Researcher: The target is a Streptomyces ricin-type beta-trefoil lectin domain protein: MVRRPVDRAYVKGFCAAALAGALTIGPLVTAPAQAAEDNRIRFKFRDSRSVCLTAYERSNDPLVMERCDGDNARGNWRKIIYSGGGVVMLLQNVASGECLDAESGLAAKAYTSPCDITDSGQHWYYFCDSGSIMAAAWNTVLTGWNDNTVTARAGSNALDDKQRWDRMPAVC

The starting minibinder is: MSLEEAIEARFKAFNRAANSDNKDDLKELKKALKKLIKEVEKETGEPIDFDDDEFSDDKEELLARATAIMNEAVLALLRSS

Structure prediction before any mutation:
């Protein structure tokens, strides 16, 4: 375990500018397994449809679910790690280069917008046990619906089966 | 306790407190917030200025404070790295 030794799938640093005016570029040592695991992530919805979190390439379009496909850039995400432990991250869409975002509130729009580390709606955490993808600032989670739309909602027992996602590749 | 574990504990405690009127769930949320603050201070090297005597026994006030603390913690973590 060497993550920071941070030790799960973590690389500190990014090619973007550092926080408060700079982003940290992570170690250039080859941690290729971790970098590969963090550069093309699918979030598969836990139901029978085999659908994955997907963004259209236009800013502010609502998120959707489409068939999971490692070659569909719209359905794949890059993890950008800003904390030393890798626990809070920005999730960048491979196709658009924009980041996963949520409006504030307990029943909120989920979408993408230009990546901005100061935008609280772009700060995400994935919980391995529950499969929840949490908007950290709002304590809401991505919620998939039968019509393949995705929003951010408070966690609740009534919506529990709509709020679970498997990260591929797995990191737990 | 790791920072990751503290964030998970706070998330779970928040959801339990939000979905119940049980005083024990509020107490668990207060405990989780104190642990989160400690782990964030350990990671960033800077204190988060919250007085735990100010944690309310009112559910809605405690949930609002839990949200404010999480927002401060996330920004501190992102800016310290």
């Amino acid at each position: 375990m060497v993550r920071r030794p941070v030790d799960r799938a973590y690389v500190k640093g990014f090619c973007a500018a550092a926080l408060a005016g700079a982003l940290t570029i992570g170690p250039l040592v080859t941690a290729p397994a971790q970098a590969a695991e963090d550069n093309r992530i699918r979030f598969k919805f836990r139901d029978s449809r085999s659908v994955c979190l997907t963004a259209y390439e236009r800013s502010n379009d609502p998120l959707v679910m489409e068939r999971c496909d490692g070659d569909n850039a719209r359905g794949n995400w890059r993890k950008i790690i800003y904390s030393g432990g890798g626990v809070v991250m920005l999730l960048q869409n491979v196709a658009s280069g924009e980041c996963l975002d949520a409006e504030s509130g307990l029943a909120a729009k989920a979408y993408t917008s230009p990546c901005d580390i100061t935008d609280s709606g772009q700060h995400w955490y994935y919980f391995c046990d529950s499969g929840s993808i949490m908007a950290a600032a709002w304590n809401t989670v991505l919620t998939g619906w039968n019509d393949n739309t995705v929003t951010a909602r408070a966690g609740s027992n009534a919506l529990d089966d709509k709020q679970r996602w498997d990260r591929m590749p797995a990191v737990c | 306790m790791s920072l990751e574990e503290a964030i998970e504990a706070r998330f779970k405690a928040f959801n339990r407190a939000a979905n119940s009127d049980n005083k024990d769930d509020l107490k668990e949320l207060k405990k989780a917030l104190k642990k989160l603050i400690k782990e964030v201070e350990k990671e960033t090297g800077e204190p988060i200025d919250f007085d735990d005597d100010e944690f309310s026994d009112d559910k809605e006030e405690l949930l609002a404070r839990a949200t404010a603390i999480m927002n401060e913690a996330v920004l501190a973590l992102l800016r310290s790295s």

Where do they meet?

Modeller: Binder helix 1 lies against target V87, Y125, F127, M134, N139 and V141, and helix 3 against Y82, V88, I117, H123, A136 and A137. All structures and outcomes here are computed predictions, untested by experiment.

Researcher: Tell me whether changing the binder's K to R at position 12 and M to L at 70 affects binding.

Modeller: K12 has no steady partner, and M70 rests on target A136. Predicted binding weakens, so the starting design remains our baseline. R12 forms a salt bridge with target D129 and L70 keeps A136, but binder F11 loses target V141, which may outweigh the new bridge.

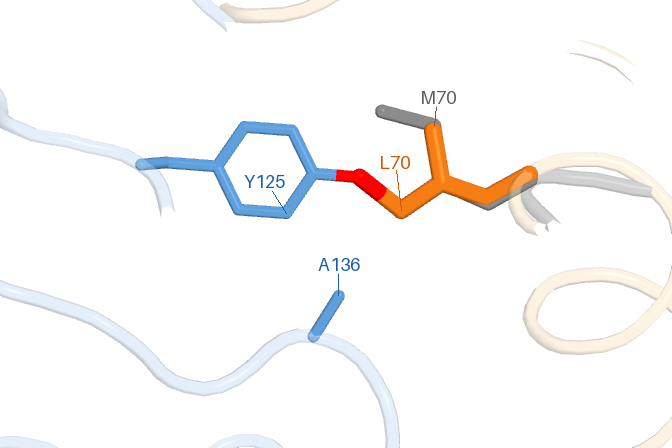
M to L at 70 near Y125 and A136, with the old side chain overlaid in gray, the new in orange and target residues in blue. The close-ups each come from a single predicted structure, whose polar contacts are dashed; the text follows the consensus of the predictions, so the two can differ.

Researcher: How does R to H at position 10 stack up against the baseline?

Modeller: R10 hydrogen-bonds to target N139. The design comes out ahead in predicted binding and becomes the baseline. H10 only grazes N139, and binder N15 loses its bond there, but binder N15, T67 and V74 gain target G155, W138 and A136, respectively. Perhaps the shorter side chain lets both helices settle.

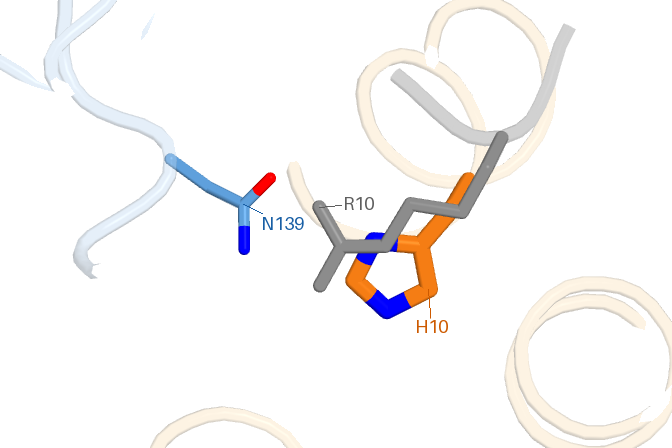
R to H at 10, beside target N139.

Researcher: What's the outcome of A to R at position 18 with L to Y at 77?

Modeller: A18 skims target L106, and L77 skims S83 and V88. The prediction is a large reduction in binding, with no reliable pose. Either larger residue may crowd the interface's edge.

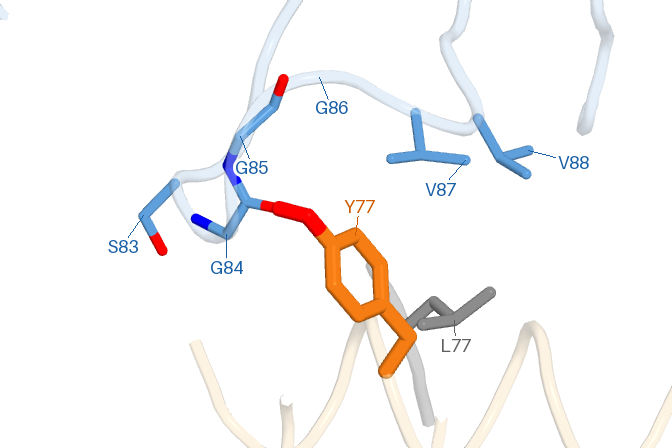
L to Y at 77, by target S83 through V88.

Researcher: Is binding impaired by N to Y at position 15, N to Q at 19 and S to R at 81?

Modeller: Both asparagines hydrogen-bond to the target backbone at G155, and S81 does so at Y82. Yes, predicted binding is badly impaired, and the binder's placement is uncertain. Short polar side chains may best fit those backbone bonds.

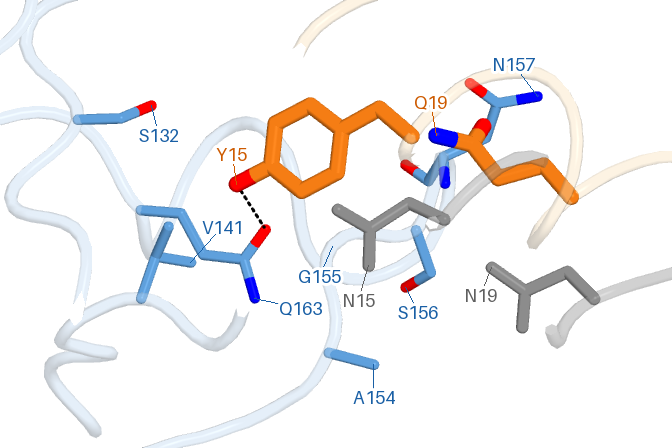
N to Y at 15 and N to Q at 19, around target G155 and S156.

Researcher: Tell me whether V to P at position 74 with L to A at 78 affects binding.

Modeller: V74 touches target H123 and A136, while L78 sits among Y82, V88, I117 and H123. Modelled binding weakens sharply, leaving no dependable pose. Proline probably disrupts the helix, and alanine would underfill the pocket.

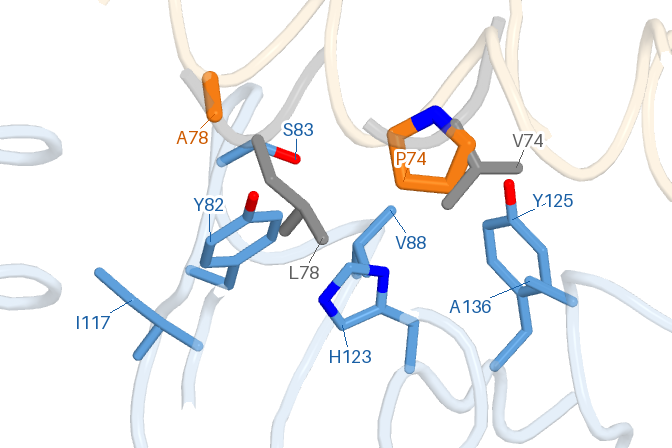
V to P at 74 and L to A at 78, near target Y82, V88 and H123.

Researcher: How does L to M at position 75 compare?

Modeller: L75 leans on target I117. This design is predicted to fall far behind. M75 just brushes target H123, and despite gains elsewhere, binder L3, F11 and M70 lose packing against target V87, N139 and A136. Flexible methionine may seat the binder less well in this background.

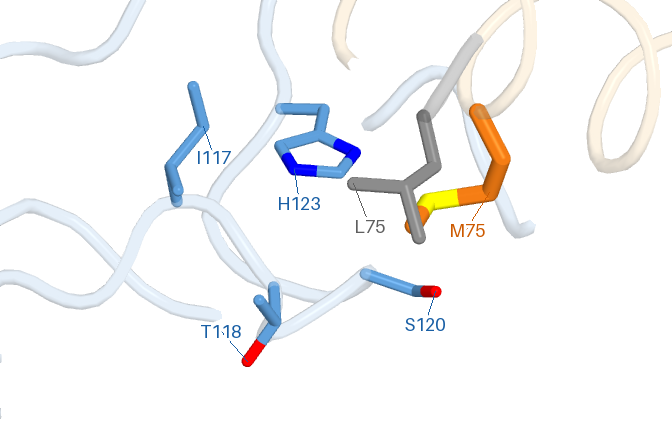
L to M at 75, near target I117 and H123.

Researcher: What comes of I to F at position 7 with L to F at 78?

Modeller: I7 contacts target V87 and F127, and L78 occupies the Y82 pocket. Predicted binding improves, and both changes enter the baseline. F7 meets target V87, V88 and M134. F78 keeps leucine's partners and adds target I81, S83, M89 and L90, while binder E43 reaches target G84 and G85. The rings likely fill hydrophobic space better, though neither can be credited alone.

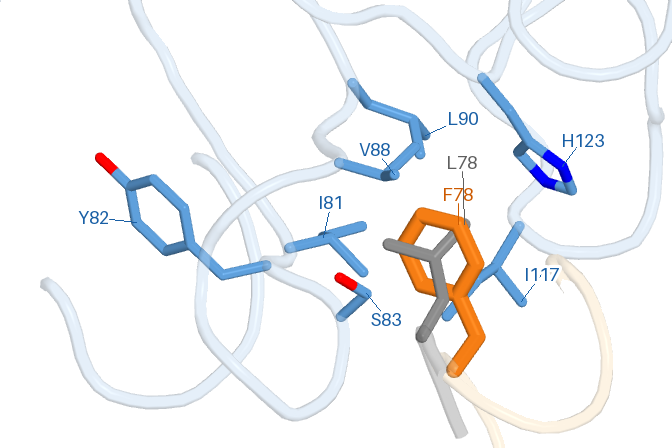
L to F at 78, among target I81, Y82, V88, L90 and H123.

Researcher: Is binding impaired by L to Y at position 3 with E to D at 8?

Modeller: L3 touches target V87, and E8 lies on F127 near the like-charged D129. Yes, severely in the prediction, with no trustworthy pose. Tyrosine may be too bulky, while aspartate keeps the charge and suits helices less.

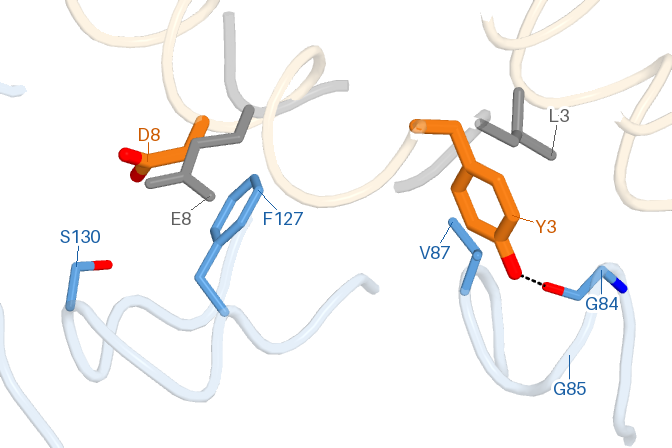
L to Y at 3 and E to D at 8, near target V87 and F127.

Researcher: Tell me whether F to Y at position 14 matters.

Modeller: F14 rests against target L106 and N139. It seems to: predicted binding weakens greatly. Y14 keeps N139 but loses L106, and binder L77 loses its backbone bond to target G84. The added hydroxyl may be unwelcome beside a nonpolar leucine.

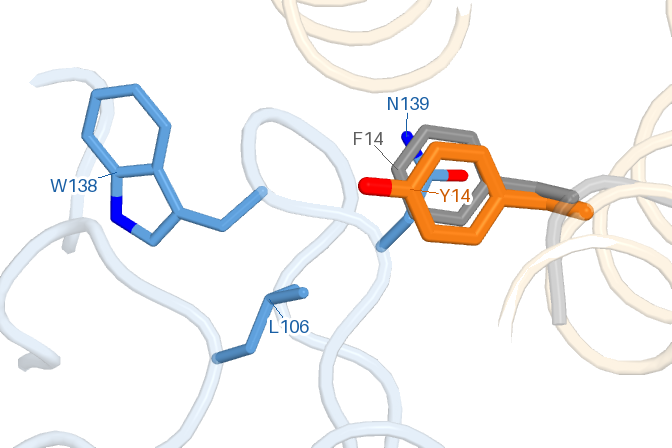
F to Y at 14, with target L106, W138 and N139.

Researcher: How does E to G at position 4 with E to M at 8 stack up?

Modeller: E4 hydrogen-bonds to target Y125, and E8 contacts F127. Modelled binding is far behind the baseline. M8 retains F127, but G4 hardly reaches either ring. The missing bond and glycine's flexibility are plausible causes.

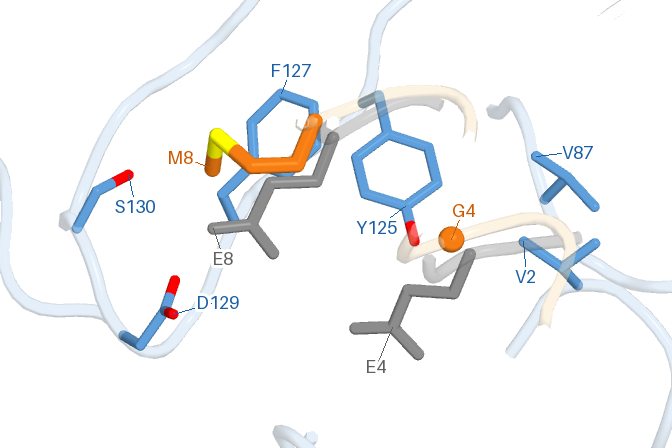
E to G at 4 and E to M at 8, near target Y125 and F127.

Researcher: What's the outcome of M to G at position 70 with V to N at 74?

Modeller: M70 grazes target A136, A137 and N139, and V74 sits against H123. A large reduction is predicted. N74 hydrogen-bonds to target Y82 and H123, but the pose shifts, and binder L3, F7 and E8 each lose a packing partner. The new bonds may not repay burying a polar group, and glycine may loosen the helix.

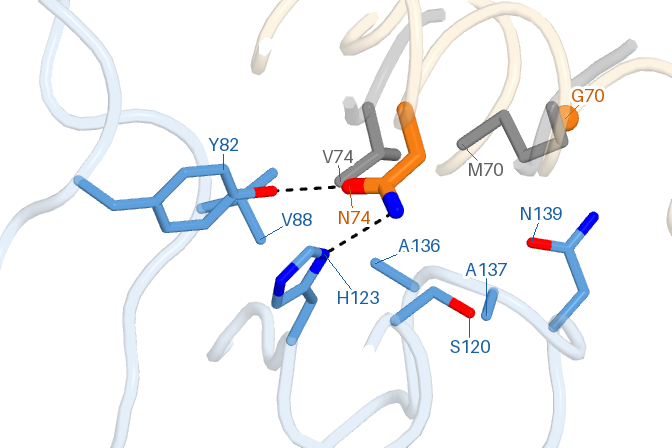
M to G at 70 and V to N at 74, near target Y82, H123 and A136.

Researcher: Is binding impaired by E to A at position 8, F to M at 14 and F to K at 78?

Modeller: E8 touches target F127, F14 meets L106 and N139, and F78 fills the Y82 pocket. Yes, computed binding drops steeply, and no clear pose emerges. Lysine's charge in a hydrophobic pocket is a likely cause, though it isn't isolated.

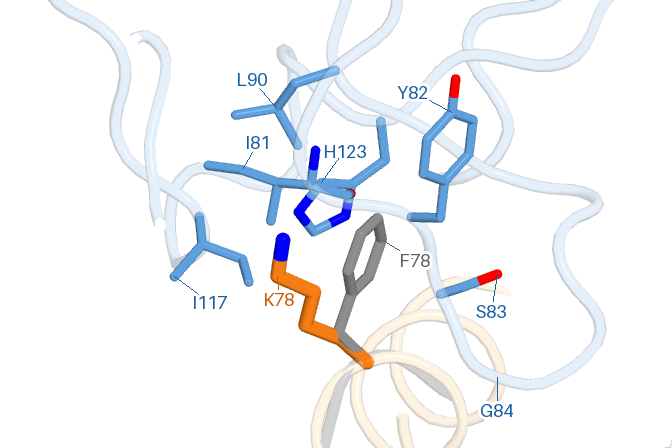
F to K at 78, overlaid on the earlier pose near target Y82, L90 and I117.

Researcher: Tell me whether V to A at position 74 affects binding.

Modeller: V74 presses on target H123. Predicted binding weakens drastically, without a credible pose. Only two methyl groups are removed, which suggests valine's bulk matters here.

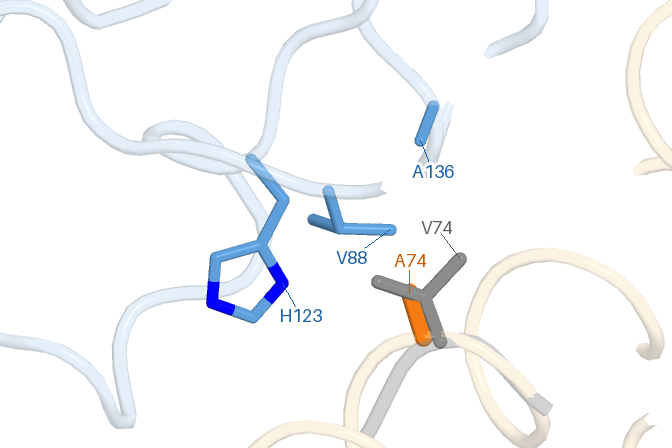
V to A at 74, with target V88, H123 and A136.

Researcher: How does T to N at position 67 with N to R at 71 compare?

Modeller: T67 touches target W138, while N71 bonds to S120 and contacts A137. The design is predicted to be ahead and becomes the baseline. N67 keeps W138, R71 lies against S120 and W138, and binder H10 and N15 gain hydrogen bonds to target N139. Arginine often packs well against tryptophan, which may contribute.

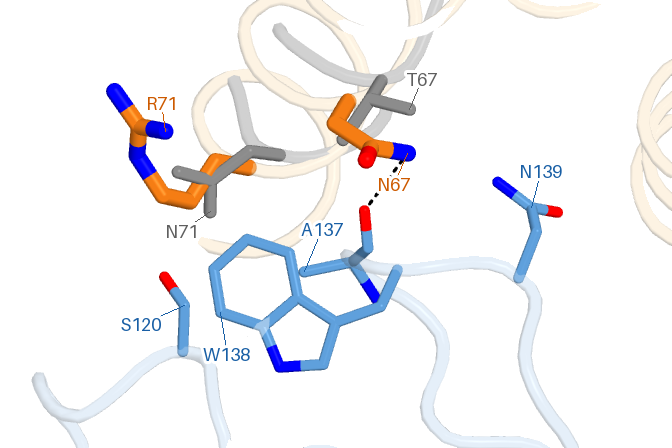
T to N at 67 and N to R at 71, near target S120 and W138.

Researcher: Is binding impaired by E to K at position 8, N to T at 15 and L to M at 75?

Modeller: E8 contacts target F127, N15 bonds to the backbone of N139 and G155, and L75 touches T118 and H123. Not at all: predicted binding is enhanced, and all three are kept. K8 retains F127, T15 touches G155 without those bonds, and M75 makes only glancing contact. Binder E4 and F7 regain target Y125 and M134. Lysine may suit the nearby target D129, though no salt bridge appears. The contacts don't explain why M75, harmful alone earlier, is tolerated here.

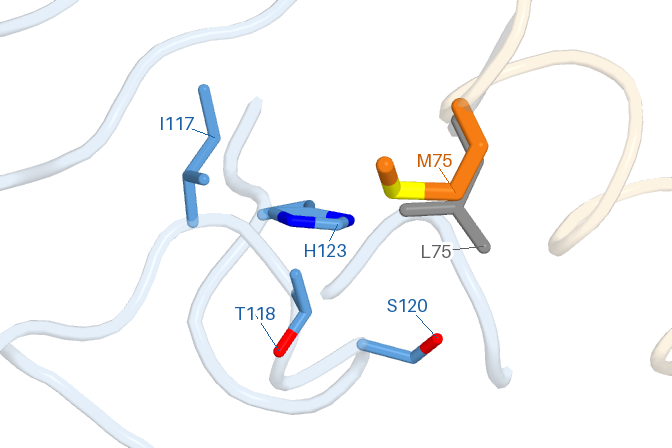
L to M at 75, near target I117, T118 and H123.

Researcher: Which design is best overall?

Modeller: That last one, predicted to bind far better than the start, with a confident interface. It carries F7, K8, H10, T15, N67, R71, M75 and F78: MSLEEAFKAHFKAFTRAANSDNKDDLKELKKALKKLIKEVEKETGEPIDFDDDEFSDDKEELLARANAIMREAVMALFRSS

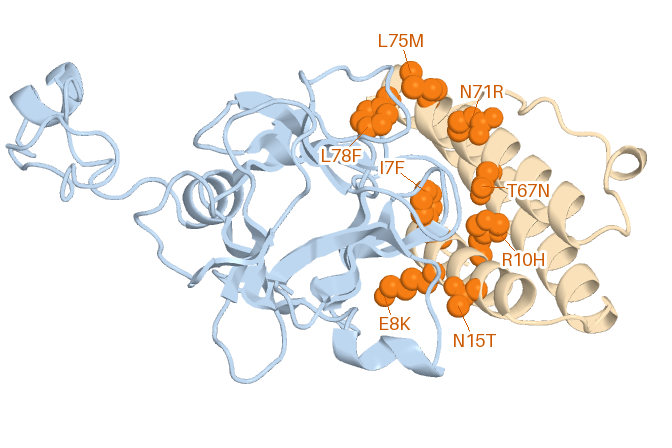
The final complex, with the target pale blue, the binder pale orange and changed side chains as orange spheres.

Researcher: What does this target want from a binder?

Modeller: The predictions favor a hydrophobic center: binder F78 in the pocket around target Y82, V88 and I117, V74 against target H123, and binder F7, F11 and F14 across target V87, M134, F127 and L106. Around it, they favor hydrogen bonds from binder E4, H10, N19, E43 and S81, with R71 beside target W138.

Single changes argue against shrinking position 74 or adding a hydroxyl at 14, and methionine at 75 depends on context. Combined changes warn, less directly, against a small or charged residue at 78, glycine or proline in the contacting helices, and extra bulk at the edges.